# A nanobody interface on a DUF4180 protein

The target is a DUF4180 domain-containing protein from Intestinibacter, and the sequence used here may be just one domain of it. The binding site combines a helical surface with neighbouring strands and loops, and offers aromatic, acidic and polar side chains. All structures and outcomes described here are model predictions, with no experiment behind them.

Target sequence: MNYCNLTISIEDETGVMDAICQCFEHKTKNLMIDDKYLSDEFFDLKTGLAGICMQKFISYGIKAAVVLNRYDRVNDRFYELILELNKRDDFKFFNTLVEAQNHFNLTH

Starting nanobody (VHH): EVQLVESGGGLVQTGDSLRLSCAASGSITNIVSEAWFRQAPGKQRELVARVFGDGTLRYADFAKVRFTISRDTAKQTVYLQMSSLRPEDTAVYYCAVHTLQGRYWGQGTQVTVSS

Predicted structure:
Amino acid sequence: MNYCNLTISIEDETGVMDAICQCFEHKTKNLMIDDKYLSDEFFDLKTGLAGICMQKFISYGIKAAVVLNRYDRVNDRFYELILELNKRDDFKFFNTLVEAQNHFNLTH
Amino acid sequence: EVQLVESGGGLVQTGDSLRLSCAASGSITNIVSEAWFRQAPGKQRELVARVFGDGTLRYADFAKVRFTISRDTAKQTVYLQMSSLRPEDTAVYYCAVHTLQGRYWGQGTQVTVSS
């Protein structure tokens, strides 16, 4: 099980790039994200931050697993994005750390 | 297979209270939120109240004072306590569960409030 635990907040595009760099420093492309490291702006699709994050992660080959602990930021528009993303393997949302860990074990 | 079954609807008078129940027939995992929606004839379905997986609550403006959503996790049941009912509350009330993989809807229960 080889993944990096995100330890910095993604609050803007700089934070996105810092997260990518953290993965490379740990010599992995698998990024585990506790949702406390995702800003309120990430969950507000009007800011564009989620789109930037996903575009950059795809460009650098990062596979992300987000563990949701706080659900009130998942509005109807973001929920539709979750459903679309969870059909893919490169950026997925989970209710538990164990499920997210199992995802990384099954996809490599 | 999970089925959502609403109950507690009926005909009541203005000012009455009514409690709706929504029970799941099987185990539901990966819950994002549980909610009540309503649809009056000729109108779009609208949110009444939502409880998120972490227990946080959200109400539509018309429901904030008069309605209370609650959850009994052990029974896998969600309730809508409605008080001070008005004729404009007349609608079919639907239970919904949103999960990380998709949505479940109940068949609805009719609430009719006479003047």

Numbering is sequential along each chain, not by an antibody scheme. In the starting complex, the binder's CDR1 and CDR2 gather around target Y71, while CDR2 also reaches target D72 and D76. CDR3 runs past target Y79 and E80 to N86 and the strand residues F93 and F94. Each mutant carries a pair of swaps in the binder and is compared with the working design, the best one so far.

## CDR3 and the aromatic surface

Computed for L100T with G102R: weaker binding to the target. Binder L100 originally rests against target F93 and F94 while its backbone hydrogen-bonds to N86, and the backbone of binder G102 bonds to target Y79. The mutant has no reliable docked structure. Threonine may offer the rings too little nonpolar surface, or arginine may crowd the helix.

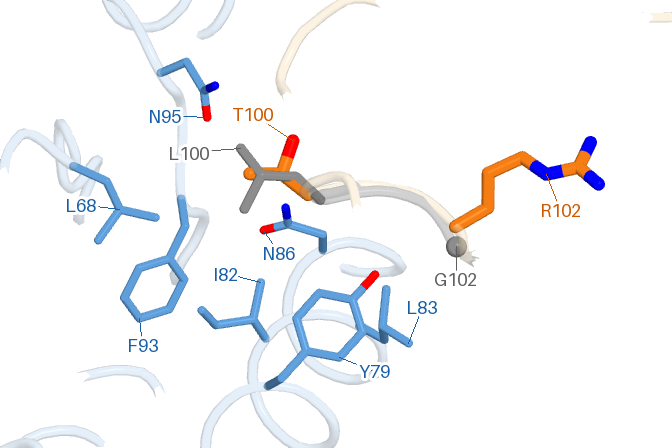
L100T and G102R near target Y79, N86 and F93, with old side chains in gray, new ones in orange and target residues in blue. The close-ups each come from a single predicted structure, whose polar contacts are dashed; a bond that most other predictions lack is treated as absent in the text.

I31N with F52S is likely a setback. In CDR1, I31 only grazes target Y71 and N95, whereas F52 in CDR2 lies against target Y71 and D72. Both become small polar residues, and the model cannot place the mutant with confidence. Less hydrophobic cover for the tyrosine is a plausible cause.

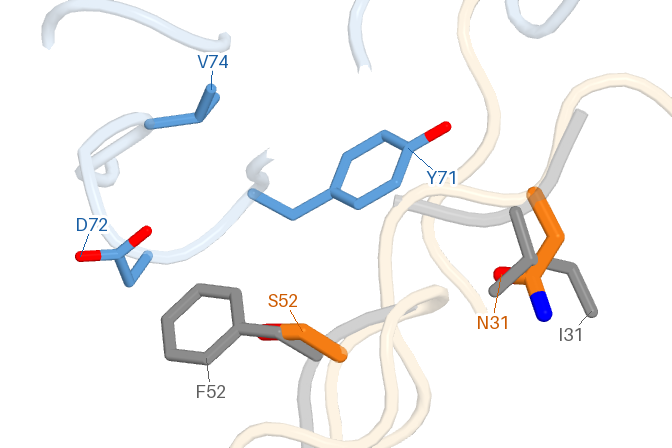
F52S and I31N beside target Y71, D72 and V74.

From what the model says, G53L with G102A likely enhances binding greatly. Binder G53 hardly reaches target Y71, but leucine packs against both that ring and target N95, presumably filling vacant space. Binder A102 retains the backbone bond to target Y79, and binder N30 gains a hydrogen bond to target E99. This mutant becomes the working design.

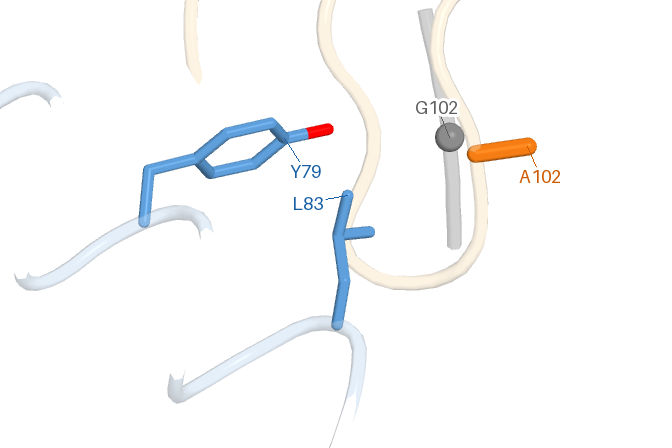
G102A beside target Y79 and L83.

For H98I with A102G, the computed result is much weaker binding. Before the swaps, binder H98 packs against target Y79 and the A102 backbone bonds to it; afterwards, no dependable pose emerges. Since the starting design docks with G102, suspicion falls more on the branched isoleucine, which may meet the tyrosine less well than a flat ring does.

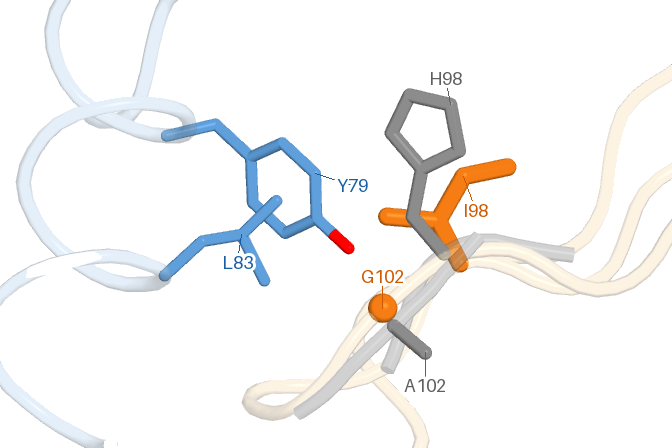
A102G and H98I beside target Y79 and L83.

## CDR2 and its neighbouring contacts

F52P with D54N is likely a wash. Binder P52 keeps the phenylalanine's contact with target Y71 and also touches D72. Binder N54 preserves the aspartate's packing and hydrogen bond to the target Y71 backbone, and adds a bond to the N69 backbone. Binder V32 now meets target V74, and binder T56 bonds to target D72. These additions bring no clear predicted gain, so the working design stays, but position 52 apparently need not be aromatic.

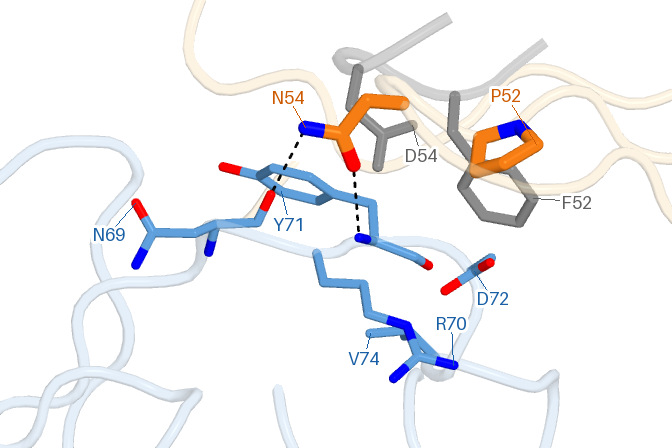
D54N and F52P near target N69, Y71, D72 and V74.

The model suggests that L53G with D54N diminishes binding. Glycine gives up the packing on target Y71 and N95, and binder N54 bonds to the backbone of target N69 instead of Y71. Binder F52 gains contact with target D72, while binder N30 loses its bond to target E99. Because D54N is tolerated in the preceding mutant, the missing leucine is the likelier cause.

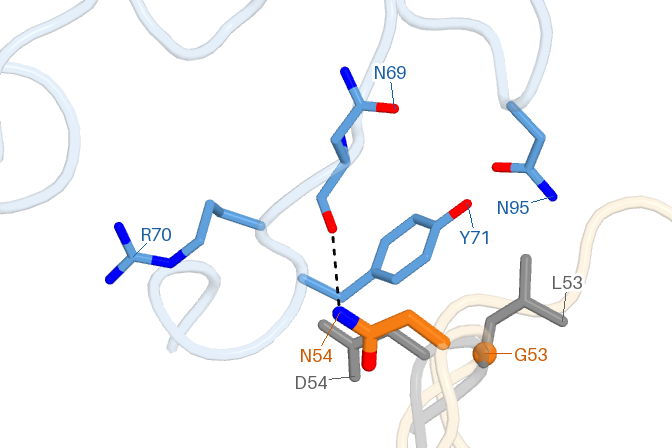
D54N and L53G near target N69, Y71 and N95.

Much weaker binding is computed for N30L with R103S. The swaps remove the amide that bonds to target E99 and the arginine that lies on target Y79 and forms a salt bridge with E80. Leucine cannot hydrogen-bond through its side chain, and serine is short and uncharged. With no credible complex to inspect, the two losses cannot be separated.

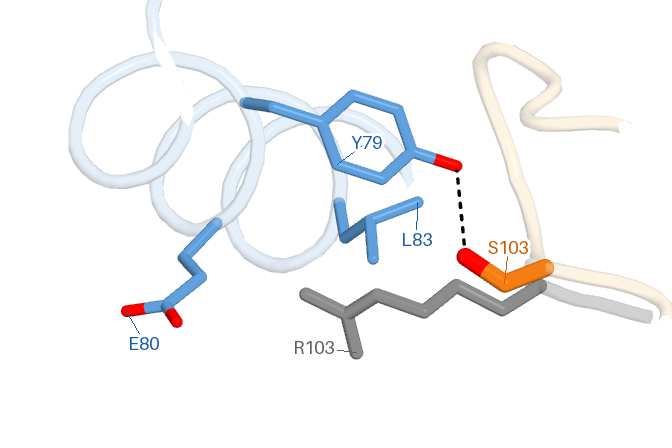
R103S beside target Y79, E80 and L83.

D54P with L100I is likely a major setback. Binder D54 had bonded to the backbone of target Y71, and binder L100 had rested on target F93 and F94; the mutant finds no convincing position. Proline lacks a polar side chain and constrains the loop. Isoleucine is as hydrophobic as leucine but branches nearer the backbone, so shape could matter too.

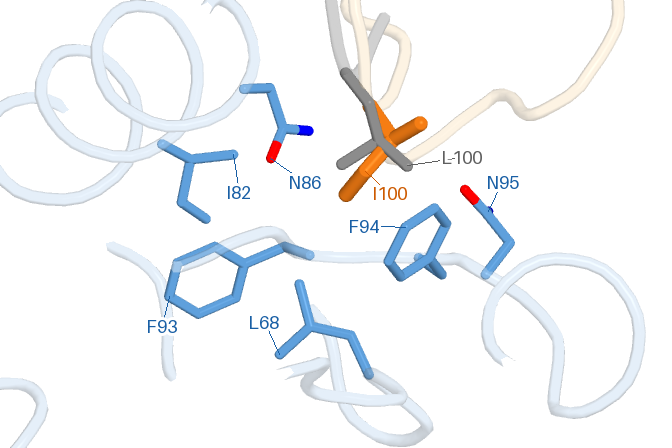
L100I near target I82, N86, F93 and F94.

According to the model, R58Y with T99I likely diminishes binding sharply. In the working design, binder R58 bonds to the backbone of target D72, and the backbone of binder T99 bonds to target Y79. The mutant's placement is uncertain. Isoleucine could in principle keep a backbone bond, so these contacts do not fully explain the result.

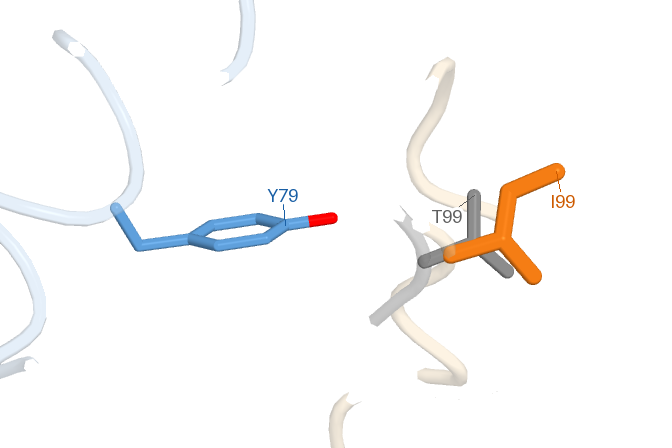
T99I beside target Y79.

Computed for R50Y with L53D: far weaker binding, with no trustworthy pose. Binder R50 had supplied a salt bridge to target D76, and binder L53 had covered target Y71 and N95. Removing a positive charge while adding a negative one probably suits this acidic site poorly, and the leucine's hydrophobic surface goes as well.

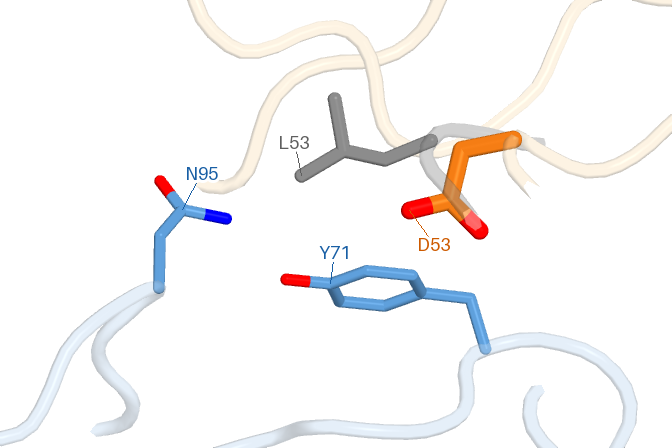
L53D beside target Y71 and N95.

D54Y with T56E is likely a large step backward. A bulky ring replaces the small binder residue bonded to the target Y71 backbone, and glutamate replaces a threonine that just brushes target D72. The model settles on no firm arrangement. Crowding and repulsion between acids are both possible explanations.

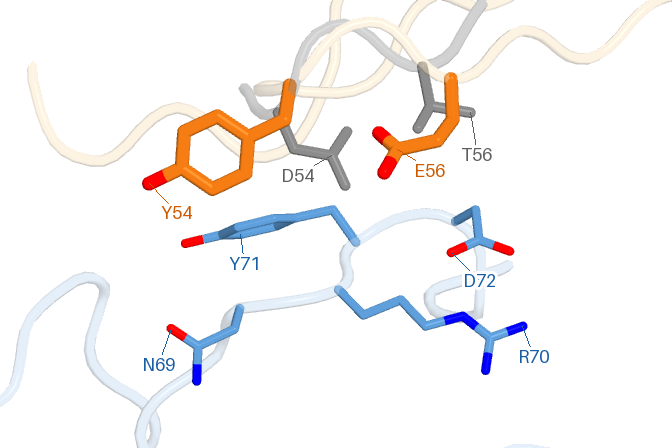
D54Y and T56E near target N69, Y71 and D72.

## Around target D76 and N95

From what the model says, I31L with H98R likely enhances binding. Binder L31 keeps the backbone bond to target N95 that I31 makes in the working design. Binder R98 packs on target Y79, as histidine did, and forms a salt bridge with target D76, which binder R50 relinquishes. Arginine may suit this position because it can lie along a ring and still reach an acid. Both swaps enter the working design.

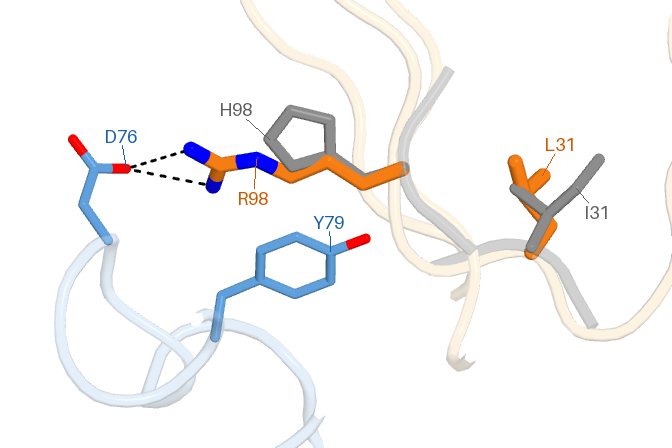
H98R and I31L with target D76 and Y79.

For N30V with A102K, computed binding is much weaker. Binder N30 by now only skims target N95 and E99, while the A102 backbone still bonds to target Y79. The mutant does not dock convincingly. Like the earlier arginine, lysine may be too long for position 102, although the valine could also be responsible.

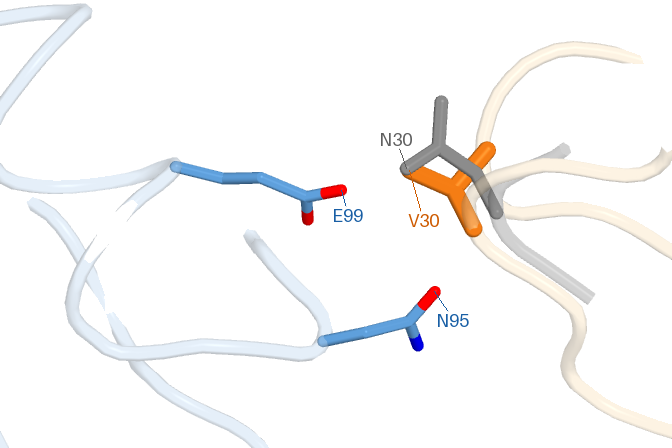
N30V beside target N95 and E99.

N30G with T56V is likely an improvement. Binder G30 turns a marginal contact into a backbone hydrogen bond to target N95, perhaps because glycine allows conformations that are difficult for asparagine, leucine or valine. Binder V56 touches target D72 more lightly than threonine did, while binder F52 gains packing on that aspartate and binder R103 on target Y79. The pair is carried forward.

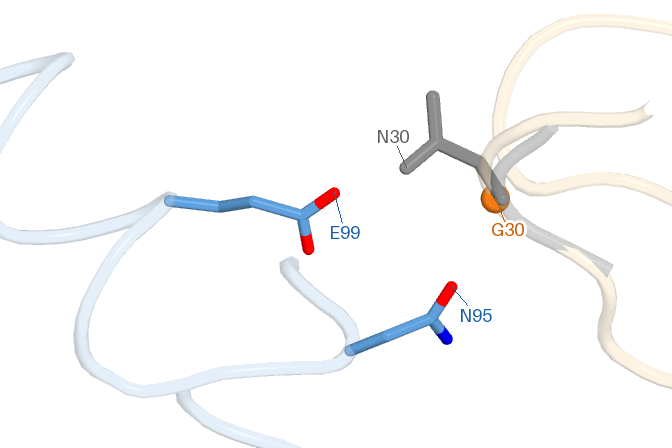
N30G beside target N95 and E99.

## The F93 and F94 patch and the Y71 loop

The model indicates that L53P with L100T strongly diminishes binding. Binder L53 had packed against target Y71 and N95, and binder L100 against target I82, F93 and F94, with its backbone bonded to N86. No reliable pose remains once both leucines are shortened. L100T again accompanies a predicted loss, though proline may also distort CDR2.

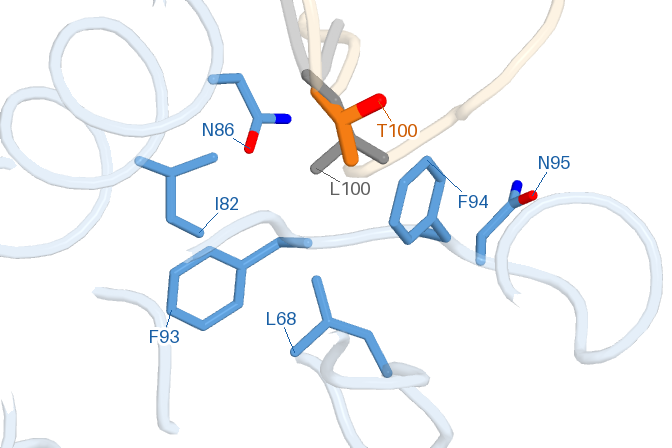
L100T near target I82, N86, F93 and F94.

Computed for D54N with R58K: tighter binding to the target. Binder N54 still packs on target Y71, but now hydrogen-bonds to target D72 instead of the Y71 backbone. A neutral amide can donate a bond to an acid that aspartate would repel. Binder R58 only grazed target D72, and K58 makes no lasting contact. Since D54N brings no net predicted gain in its earlier pairings, any benefit may depend on its surroundings or on the lysine. The working design takes both swaps.

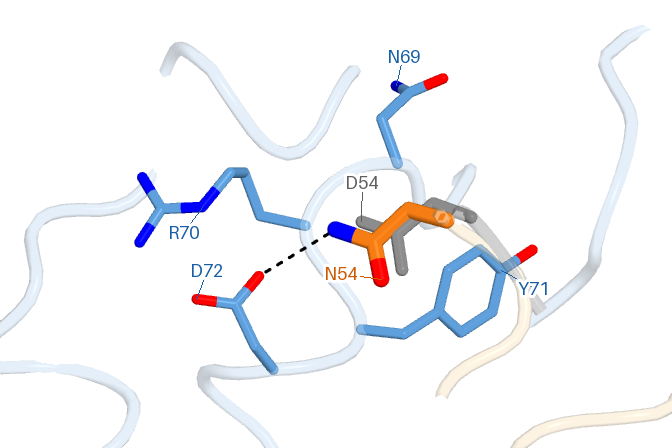
D54N beside target N69, Y71 and D72.

V32L with L100H is likely a severe setback. Binder L32 packs on target Y71 and Y79, which valine scarcely touched. Binder H100 still meets target F93 and F94, and adds packing and a hydrogen bond with N95. However, the backbone bonds from binder position 100 to target N86 and from binder G30 to target N95 both disappear. The new contacts may come at the cost of well-seated loops.

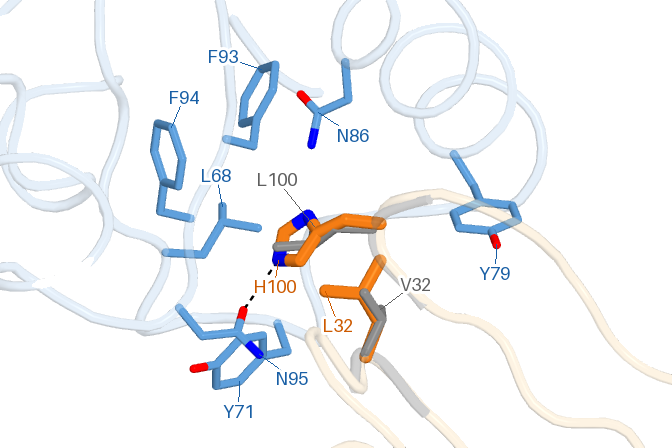
L100H and V32L near target Y71, Y79, N86, F93, F94 and N95.

From what the model says, V32F with N54F likely diminishes binding. Binder F32 reaches target Y71, V74 and Y79, while binder F54 packs on target N69 and Y71 but cannot keep the hydrogen bond to D72. Binder L53 gains contact with target N95, yet G30 loses its bond there and binder L100 leaves target F93. Both enlargements of position 32 coincide with loss of the G30 bond, suggesting that bulk displaces CDR1.

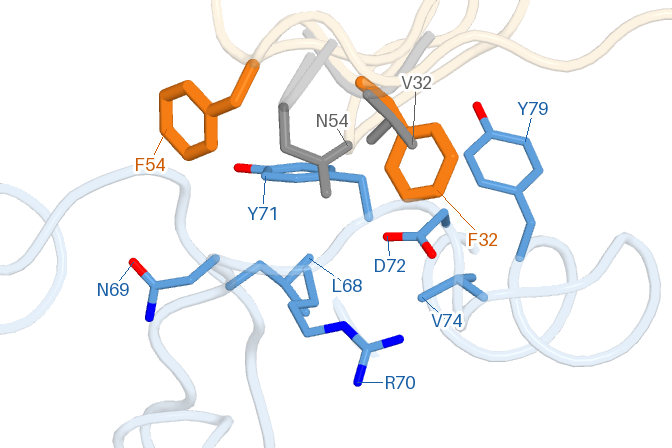
N54F and V32F near target N69, Y71, D72, V74 and Y79.

For L53Q with R103T, computed binding is essentially unaltered, and the working design is retained. Binder Q53 packs on target Y71 as leucine did. Binder T103 trades the arginine's packing on target Y79 and salt bridge with E80 for a hydrogen bond to Y79, and binder N54 gains a bond to the target N69 backbone. The salt bridge therefore seems replaceable, at least in this combination.

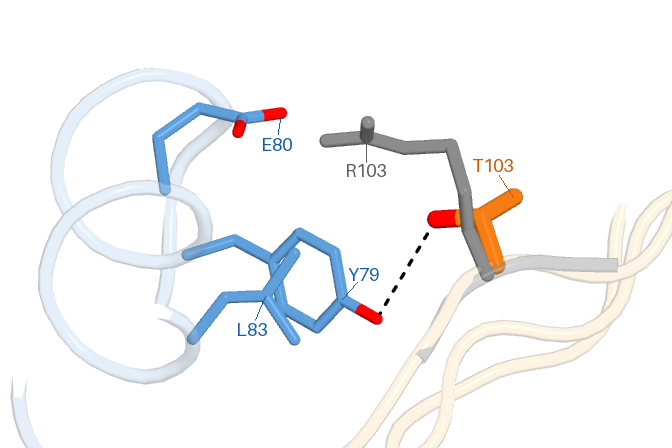
R103T beside target Y79, E80 and L83.

## The interface as a whole

The best design carries N30G, I31L, G53L, D54N, T56V, R58K, H98R and G102A. It is predicted to bind far better than the starting nanobody, and its interface is modelled with confidence.

Final sequence: EVQLVESGGGLVQTGDSLRLSCAASGSITGLVSEAWFRQAPGKQRELVARVFLNGVLKYADFAKVRFTISRDTAKQTVYLQMSSLRPEDTAVYYCAVRTLQARYWGQGTQVTVSS

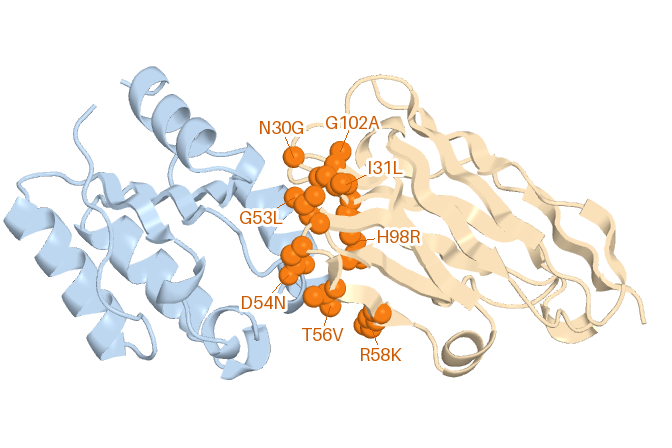
The whole final complex, with the target in pale blue, the binder in pale orange and side chains that differ from the start as orange spheres.

Because every swap comes with a partner, preferences at single positions remain inferences. Around target Y71 and D72, the predictions favor a nonpolar ring at binder position 52, a side chain long enough to pack at 53 (leucine or glutamine) and a small hydrogen-bonding residue at 54, with asparagine able to engage D72. Beside target N95, they favor glycine at binder position 30, with the backbones of 30 and 31 making the bonds.

Along target D76, Y79 and E80, the predictions favor arginine at binder position 98, backbone bonds from T99 and a small residue such as alanine at 102, and arginine or threonine at 103. At target N86, F93 and F94, they favor leucine at binder position 100, since every replacement tried accompanies weaker predicted binding.

The predictions argue against added acids in CDR2, bulk at binder positions 32 and 54, long basic side chains at 102, proline at 53 or 54, and extra packing that sacrifices the backbone bonds to target N86 and N95.